Tuning a minibinder against a type III secretion system chaperone

The surface this binder covers is mostly β-sheet, with an exposed strand edge, a face of mixed polar and hydrophobic side chains, and flanking loops. It belongs to a type III secretion system chaperone from Hyphomicrobiales.

Target sequence: MPTATYLALIKEMGAHIGLPDMEADEGGYLAITLEKLTLHLQYDEEEDEVALFARLGEVEEDRTEAIYAMLLGANLFWQGTRGATLAIEPSGGSVFFMDRRALPVLRADSLVSWIERFHEMAAYWSNRLAVANEGGPIGVADDEISIPTSDRQTYTISPSFIRG

Starting binder, 68 residues: MRNAQIVFRIGGENYQIKASSFTNADDLLEKILAMGDFTDEEREEAEEVVAAIEADEDFFFWDKYKRR

The binder's first strand pairs with the target backbone at A31 and T33, while its second and third helices lie across the sheet. All structures and binding outcomes here are computed predictions, and none comes from an experiment. Mutations are always in the binder, and each set is made on the best design so far.

1. V49N and K64N change a helix 2 valine that grazes target T33 and E35, and a helix 3 lysine that forms a salt bridge with target E89. On this prediction, the pair would make binding weaker. N49 still grazes T33, but N64 has no steady partner, so the lost charge pair is a plausible cause.

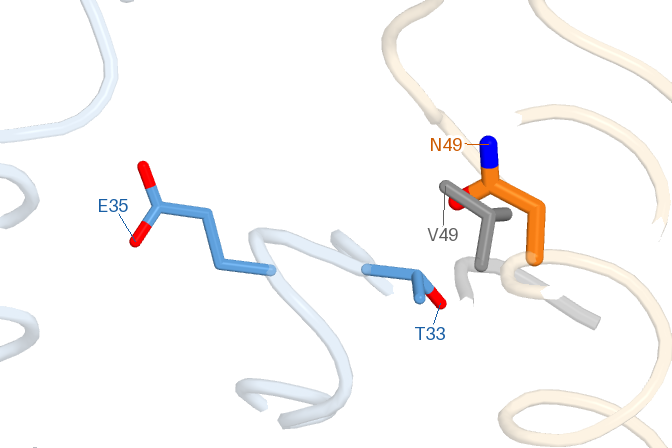
V49N beside target T33 and E35, with the old side chain gray, the new one orange and target residues blue. In every panel, a dashed line is a polar contact in that particular model; the text goes by what most predictions agree on, which may be fewer bonds.

2. Q5Y, F8H and I53H alter two strand 1 residues and one in helix 2. Q5 pairs with the backbone of target A31, F8 brushes target T33, and I53 rests against that threonine. Modeled together, they appear to impair binding severely. Y5 adds a hydrogen bond to target E23, while H53 leaves T33. Since F8 hardly meets the target, it may matter for the binder's own fold.

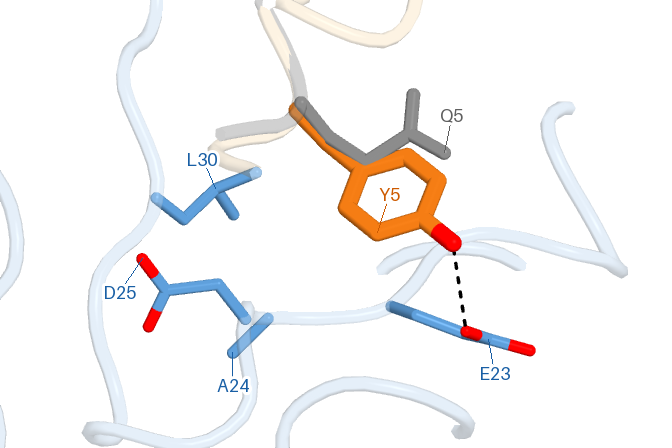
Q5Y with target E23, A24, D25 and L30.

3. R9I, F61Y and W62K come next. In strand 1, R9 skims target T33, L34 and R163. In helix 3, F61 lies against target R55 and F96, and W62 covers target Q42, D44, A51 and F53. The predicted verdict is essentially unchanged binding, and the starting design stays. I9 settles against target L34 and F161, Y61 and K62 disengage, and binder D56 and D58 form salt bridges with target R55. Either the gains offset the losses, or the original aromatics contribute little.

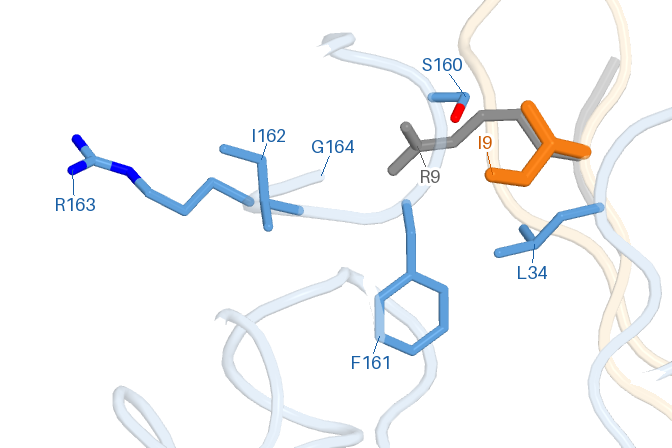
R9I with target L34, F161 and R163.

4. I53L and D56N are both in helix 2, where I53 meets target T33 and D56 lies against target T38 and hydrogen-bonds to H40. The prediction is that they would weaken binding. N56 keeps the same contacts, but L53 only grazes T33 and T38. A looser fit or the missing negative charge could be responsible.

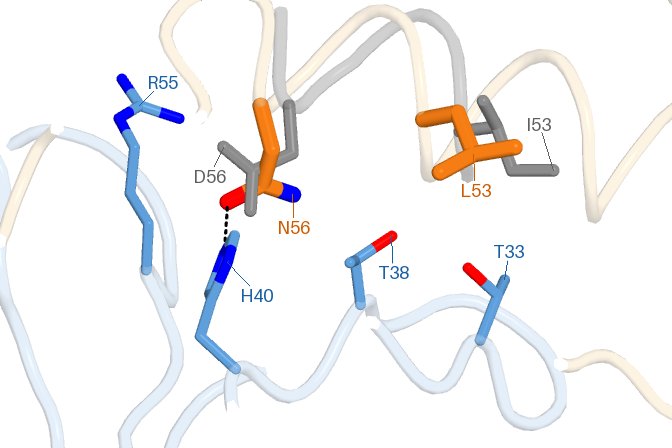
D56N and I53L with target T33, T38, H40 and R55.

5. I53G, Y65L and R68A replace the isoleucine on target T33, a helix 3 tyrosine hydrogen-bonded to target E89, and the terminal arginine near target E46. This combination appears in the model to impair binding. G53 loses T33, and neither L65 nor binder K64 holds E89, so both helices probably lose some grip. Glycine may also destabilize helix 2.

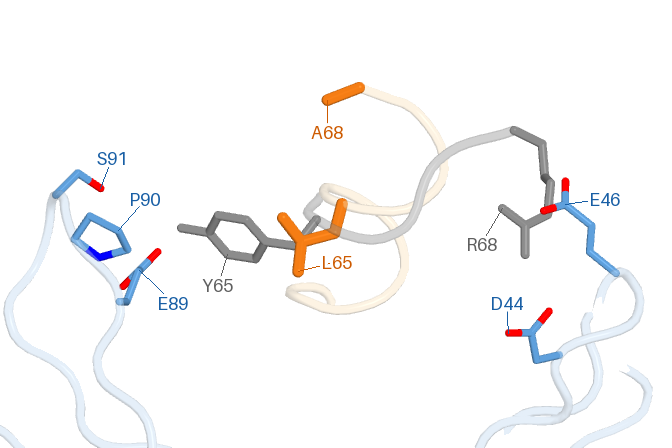
Y65L and R68A with target D44, E46 and E89.

6. R2E and F8S affect two light contacts, with target D25 from the N-terminal loop and target T33 from strand 1. The computed verdict is greatly reduced binding. E2 has no steady contact, S8 still brushes T33, and binder I6 comes off target A31. Losing the ring may unsettle the strand, and glutamate may be repelled by the acidic target loop.

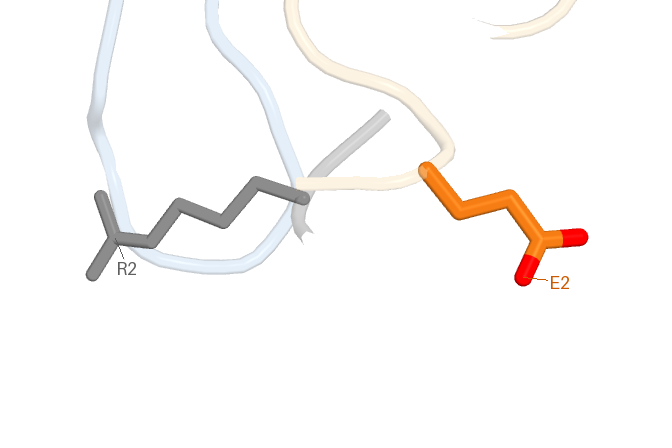
R2E, with the old binder laid onto the new pose and no target residue close enough to draw.

7. R9Q, K66P and R68Q change the arginine skimming target L34, a helix 3 lysine salt-bridged to target D44, and the arginine near target E46. On this prediction, binding would be about the same, so they are not kept. Q9 hydrogen-bonds to the backbone of target S160, while P66 and Q68 have no steady partners. The D44 bridge seems dispensable, or else compensated.

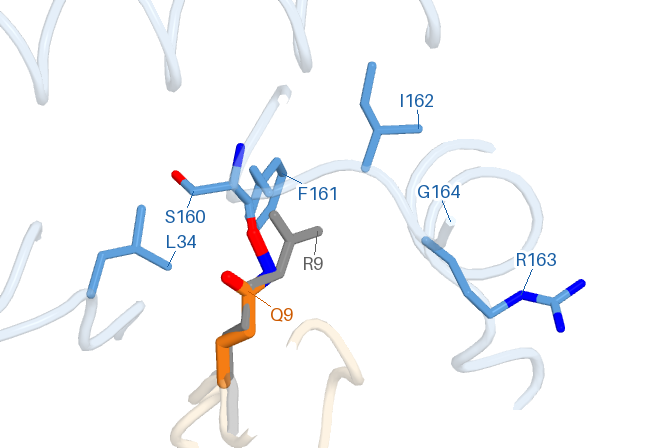
R9Q with target L34, S160 and F161.

8. Q5M and V49Q replace the glutamine paired with target A31 and the valine near target T33 and E35. As modeled, they appear to impair binding. M5 keeps the backbone pairing, and Q49 gains a hydrogen bond to the E35 backbone. The contacts do not explain the decline.

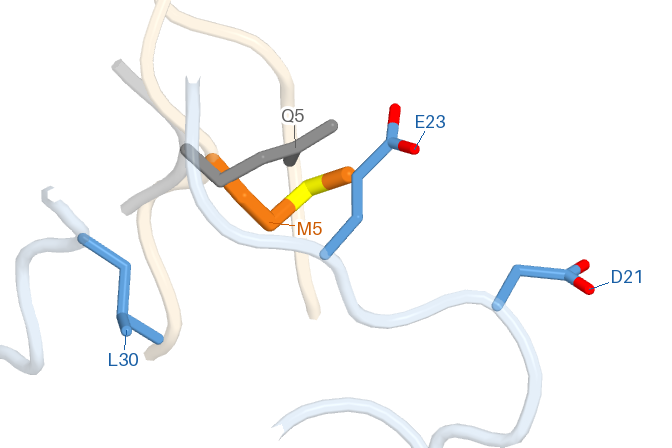
Q5M with target D21, E23 and L30.

9. D56E and F60S change the aspartate on target T38 and H40, and a helix 3 phenylalanine with no steady target contact. The predicted verdict is improved binding, making this the best design so far. E56 has the same partners, S60 stays off the target, and binder K66 loses its bridge to target D44. A longer acid may reach H40 more comfortably, or removing the ring may let helix 3 settle differently.

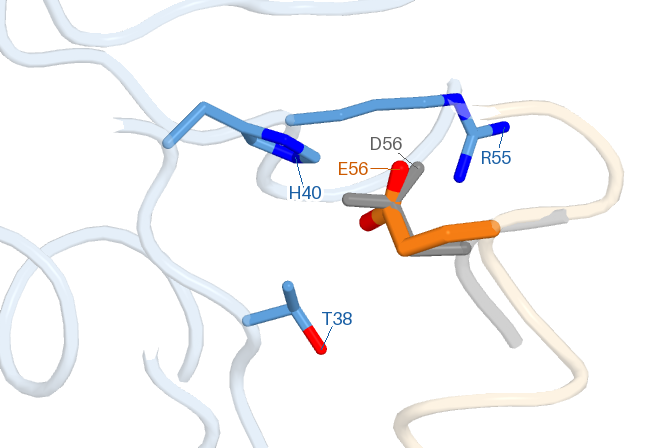
D56E with target T38, H40 and R55.

10. F8A and A52N alter the ring near target T33 and a helix 2 alanine that sits against target K36 and bonds through its backbone to target T38. The pair is predicted to make binding much weaker. N52 adds hydrogen bonds to target L37 and T38, but binder I6 loses target A31, as it did with F8S. That again suggests F8 supports strand 1, though asparagine may also crowd its site.

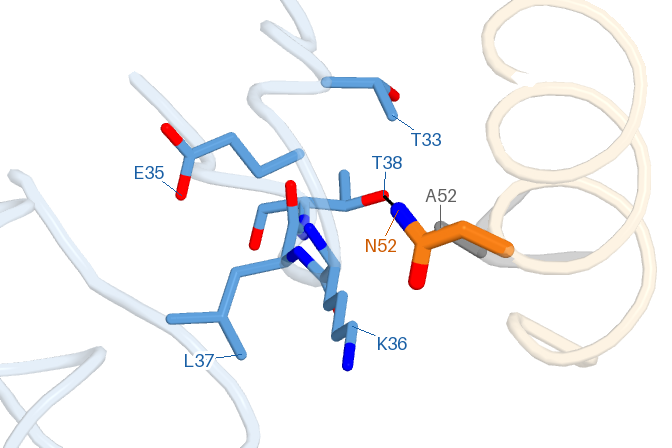
A52N with target T33, K36, L37 and T38.

11. N14H, A52P and Y65N involve a strand 2 asparagine bonded to the backbone of target I17, the alanine against target K36, and the tyrosine on target E89. The modeled set appears to impair binding greatly. H14 keeps its hydrogen bond, P52 loses the one to target T38, and N65 scarcely reaches E89. Proline, which lacks a backbone NH and distorts helices, is a likely contributor.

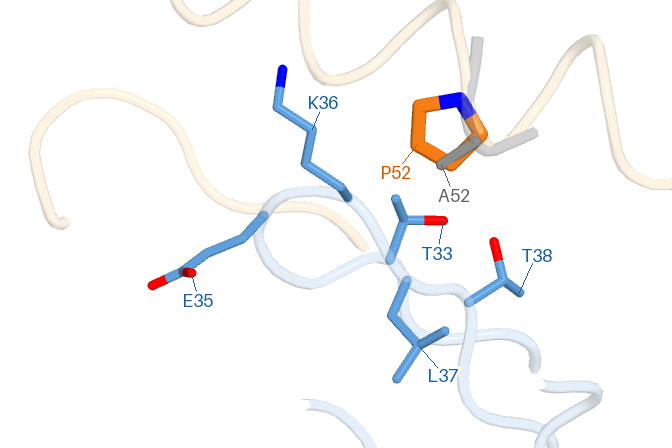
A52P with target T33, K36 and T38.

12. Q5Y and R67E change the strand 1 glutamine, now resting on target E23, and a helix 3 arginine with no steady partner. The computed verdict is reduced binding. Y5 keeps the old contacts, but binder K64 and Y65 lose their bonds to target E89. The new acid may disturb helix 3 near an acidic surface, although tyrosine could share the blame.

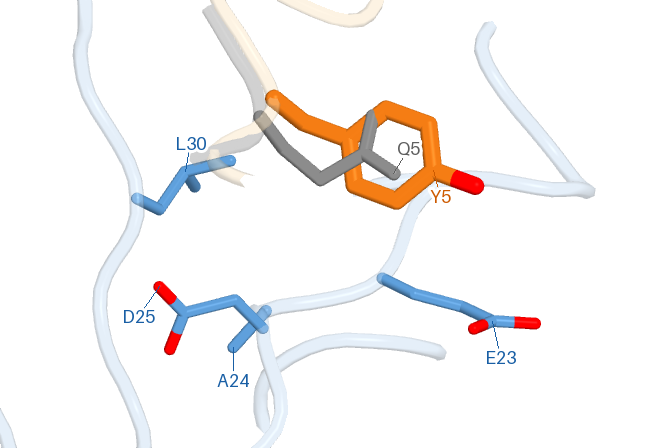
Q5Y with target E23, A24 and D25.

13. F61A and W62A remove the helix 3 rings that cover target R55 and F96, and target Q42, D44, A51 and F53. On this prediction, they would make binding stronger, and both are carried forward. A61 sits against target H40 and F96, while A62 and binder M1 meet target Y29. Small side chains probably let the helix lie more comfortably on the sheet.

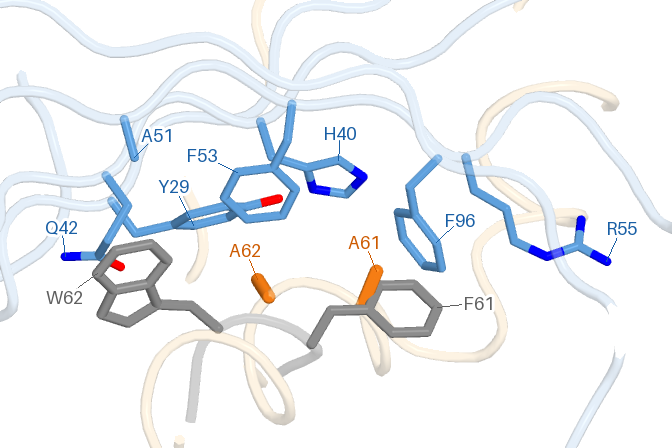
W62A and F61A with target Y29, H40, Q42, F53 and F96.

14. N3S, Q5R and E47K change a loop asparagine grazing target D25, the glutamine against target E23 and A24, and a helix 2 glutamate with no steady contact. Modeled together, they appear to enhance binding, and all three are kept. S3 hydrogen-bonds to D25, and R5 forms a salt bridge with E23 and bonds to the A24 backbone. Complementing this acidic loop is the likely benefit, though no single mutation is isolated.

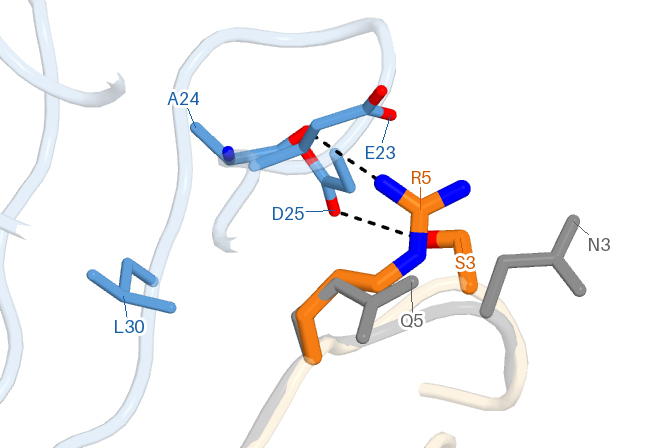
Q5R and N3S with target E23, A24 and D25.

15. V7Y, E56Y and F59Y put tyrosine at three sites. V7 pairs with the target strand and nestles among target L19, M22 and I32, E56 bonds to target H40, and loop residue F59 lies on target Y29 and A31. The predicted verdict is sharply reduced binding. The binder cannot be placed reliably, so there are no new contacts to read. One possibility is that tyrosine overfills the valine's pocket.

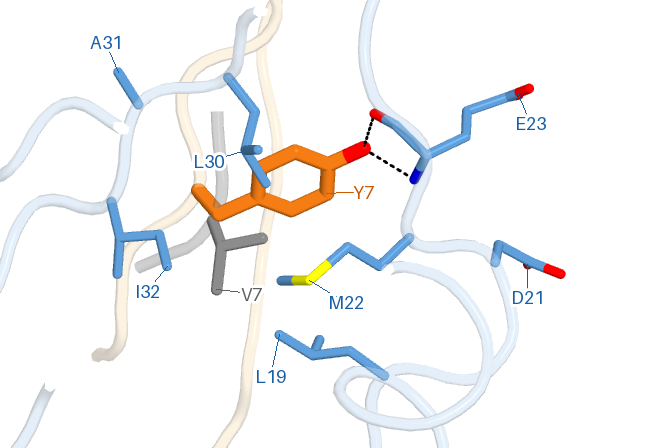
V7Y with target L19, M22, A31 and I32.

16. I53L and F59L put leucine in place of the isoleucine on target T33 and the ring on target Y29 and A31. By this prediction, binding would be weaker. L59 retains both partners, while L53 again only grazes T33. The parallel with design 4 suggests that isoleucine's β-branched shape fits better here.

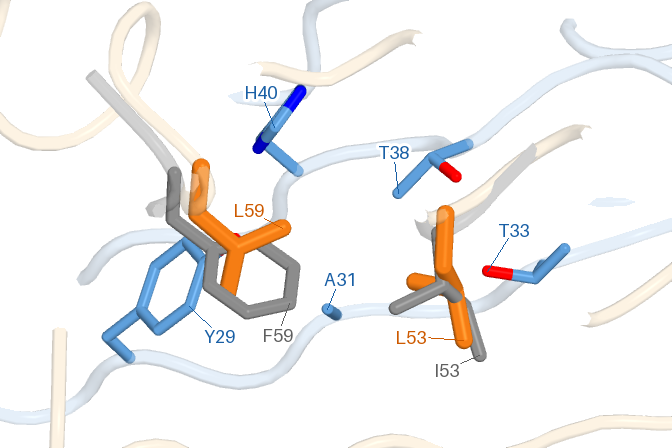
F59L and I53L with target Y29, A31, T33 and T38.

17. S3T and I6L alter the serine bonded to target D25 and the strand 1 isoleucine against target A31. In the model, they appear to impair binding. T3 keeps the hydrogen bond, but L6 hardly reaches A31 and binder I53 slips off target T33. Leucine favors strands less than isoleucine does, which may loosen this region.

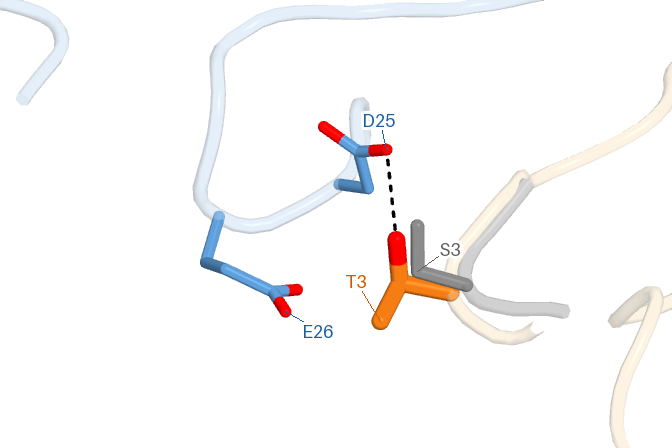
S3T with target D25 and E26.

18. Q16H and A62F change a strand 2 glutamine on target L19 and the alanine on target Y29. The computed verdict is greatly reduced binding. H16 adds contact with target D21 and M22, and F62 occupies the patch once covered by W62, while binder Y65 loses target Q42 and A51. Bulk at 62 may displace that tyrosine, though histidine could also contribute.

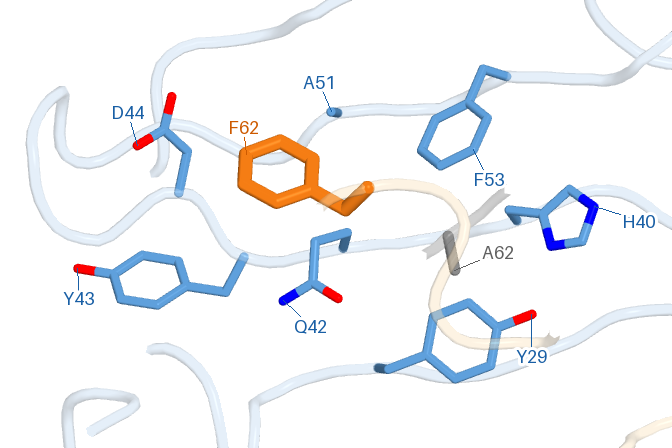
A62F with target Y29, Q42, D44, A51 and F53.

19. R9K and K66E replace an arginine that now lies against target L34 and bonds to the backbone of target S160 and F161, and a lysine on target Q42. On this prediction, they would make binding far weaker. K9 loses those hydrogen bonds, and E66 only brushes Q42. Earlier designs tolerated other residues at both positions, so R9 may have become more important in this pose, or E66 may be repelled by target D44.

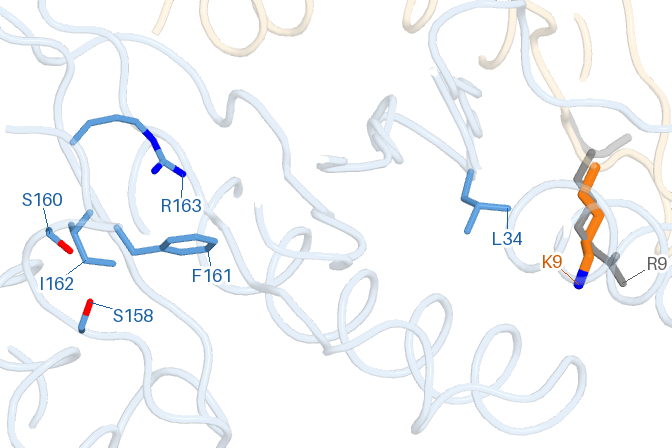
R9K with target L34, S160 and F161.

The best design overall is design 14, which carries N3S, Q5R, E47K, D56E, F60S, F61A and W62A. It is predicted to bind far better than the start, with a confidently modeled interface.

Final sequence: MRSARIVFRIGGENYQIKASSFTNADDLLEKILAMGDFTDEEREEAKEVVAAIEAEEDFSAADKYKRR

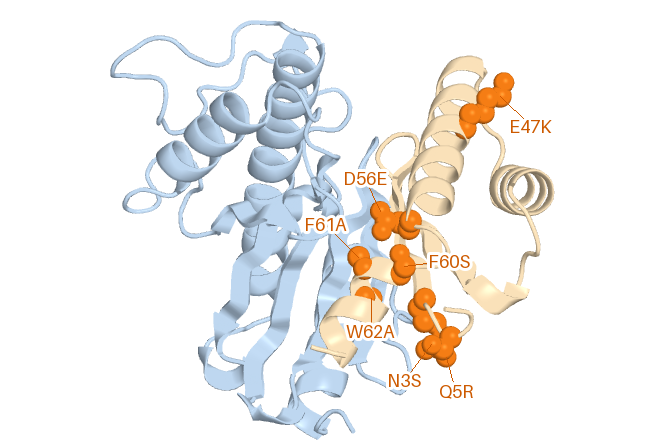
The whole final complex, with the target pale blue, the binder pale orange and side chains that differ from the start as orange spheres.

The predictions favor a binder that extends the target's sheet at A31 and T33, using β-branched I6 and V7 and keeping F8, probably as structural support. Beside that strand, they favor a small hydrogen-bonding residue at binder position 3 and arginine at 5, facing target D25 and E23. In the final pose, arginine at 9 suits the backbone of target S160 and F161.

On the helices, the preferred binder residues are a small alanine at 52, isoleucine at 53 against target T33, and glutamate at 56 against target H40. Alanines at 61 and 62 go with Y65 lying on target Q42, A51 and F53, and with K64 pairing with target E89. Because the mutations came in groups, each single-position preference is an inference. With that caveat, the predictions argue against large rings at binder positions 7 and 62, proline at 52, leucine at 6 or 53, replacing F8, and new acids at 2, 66 or 67.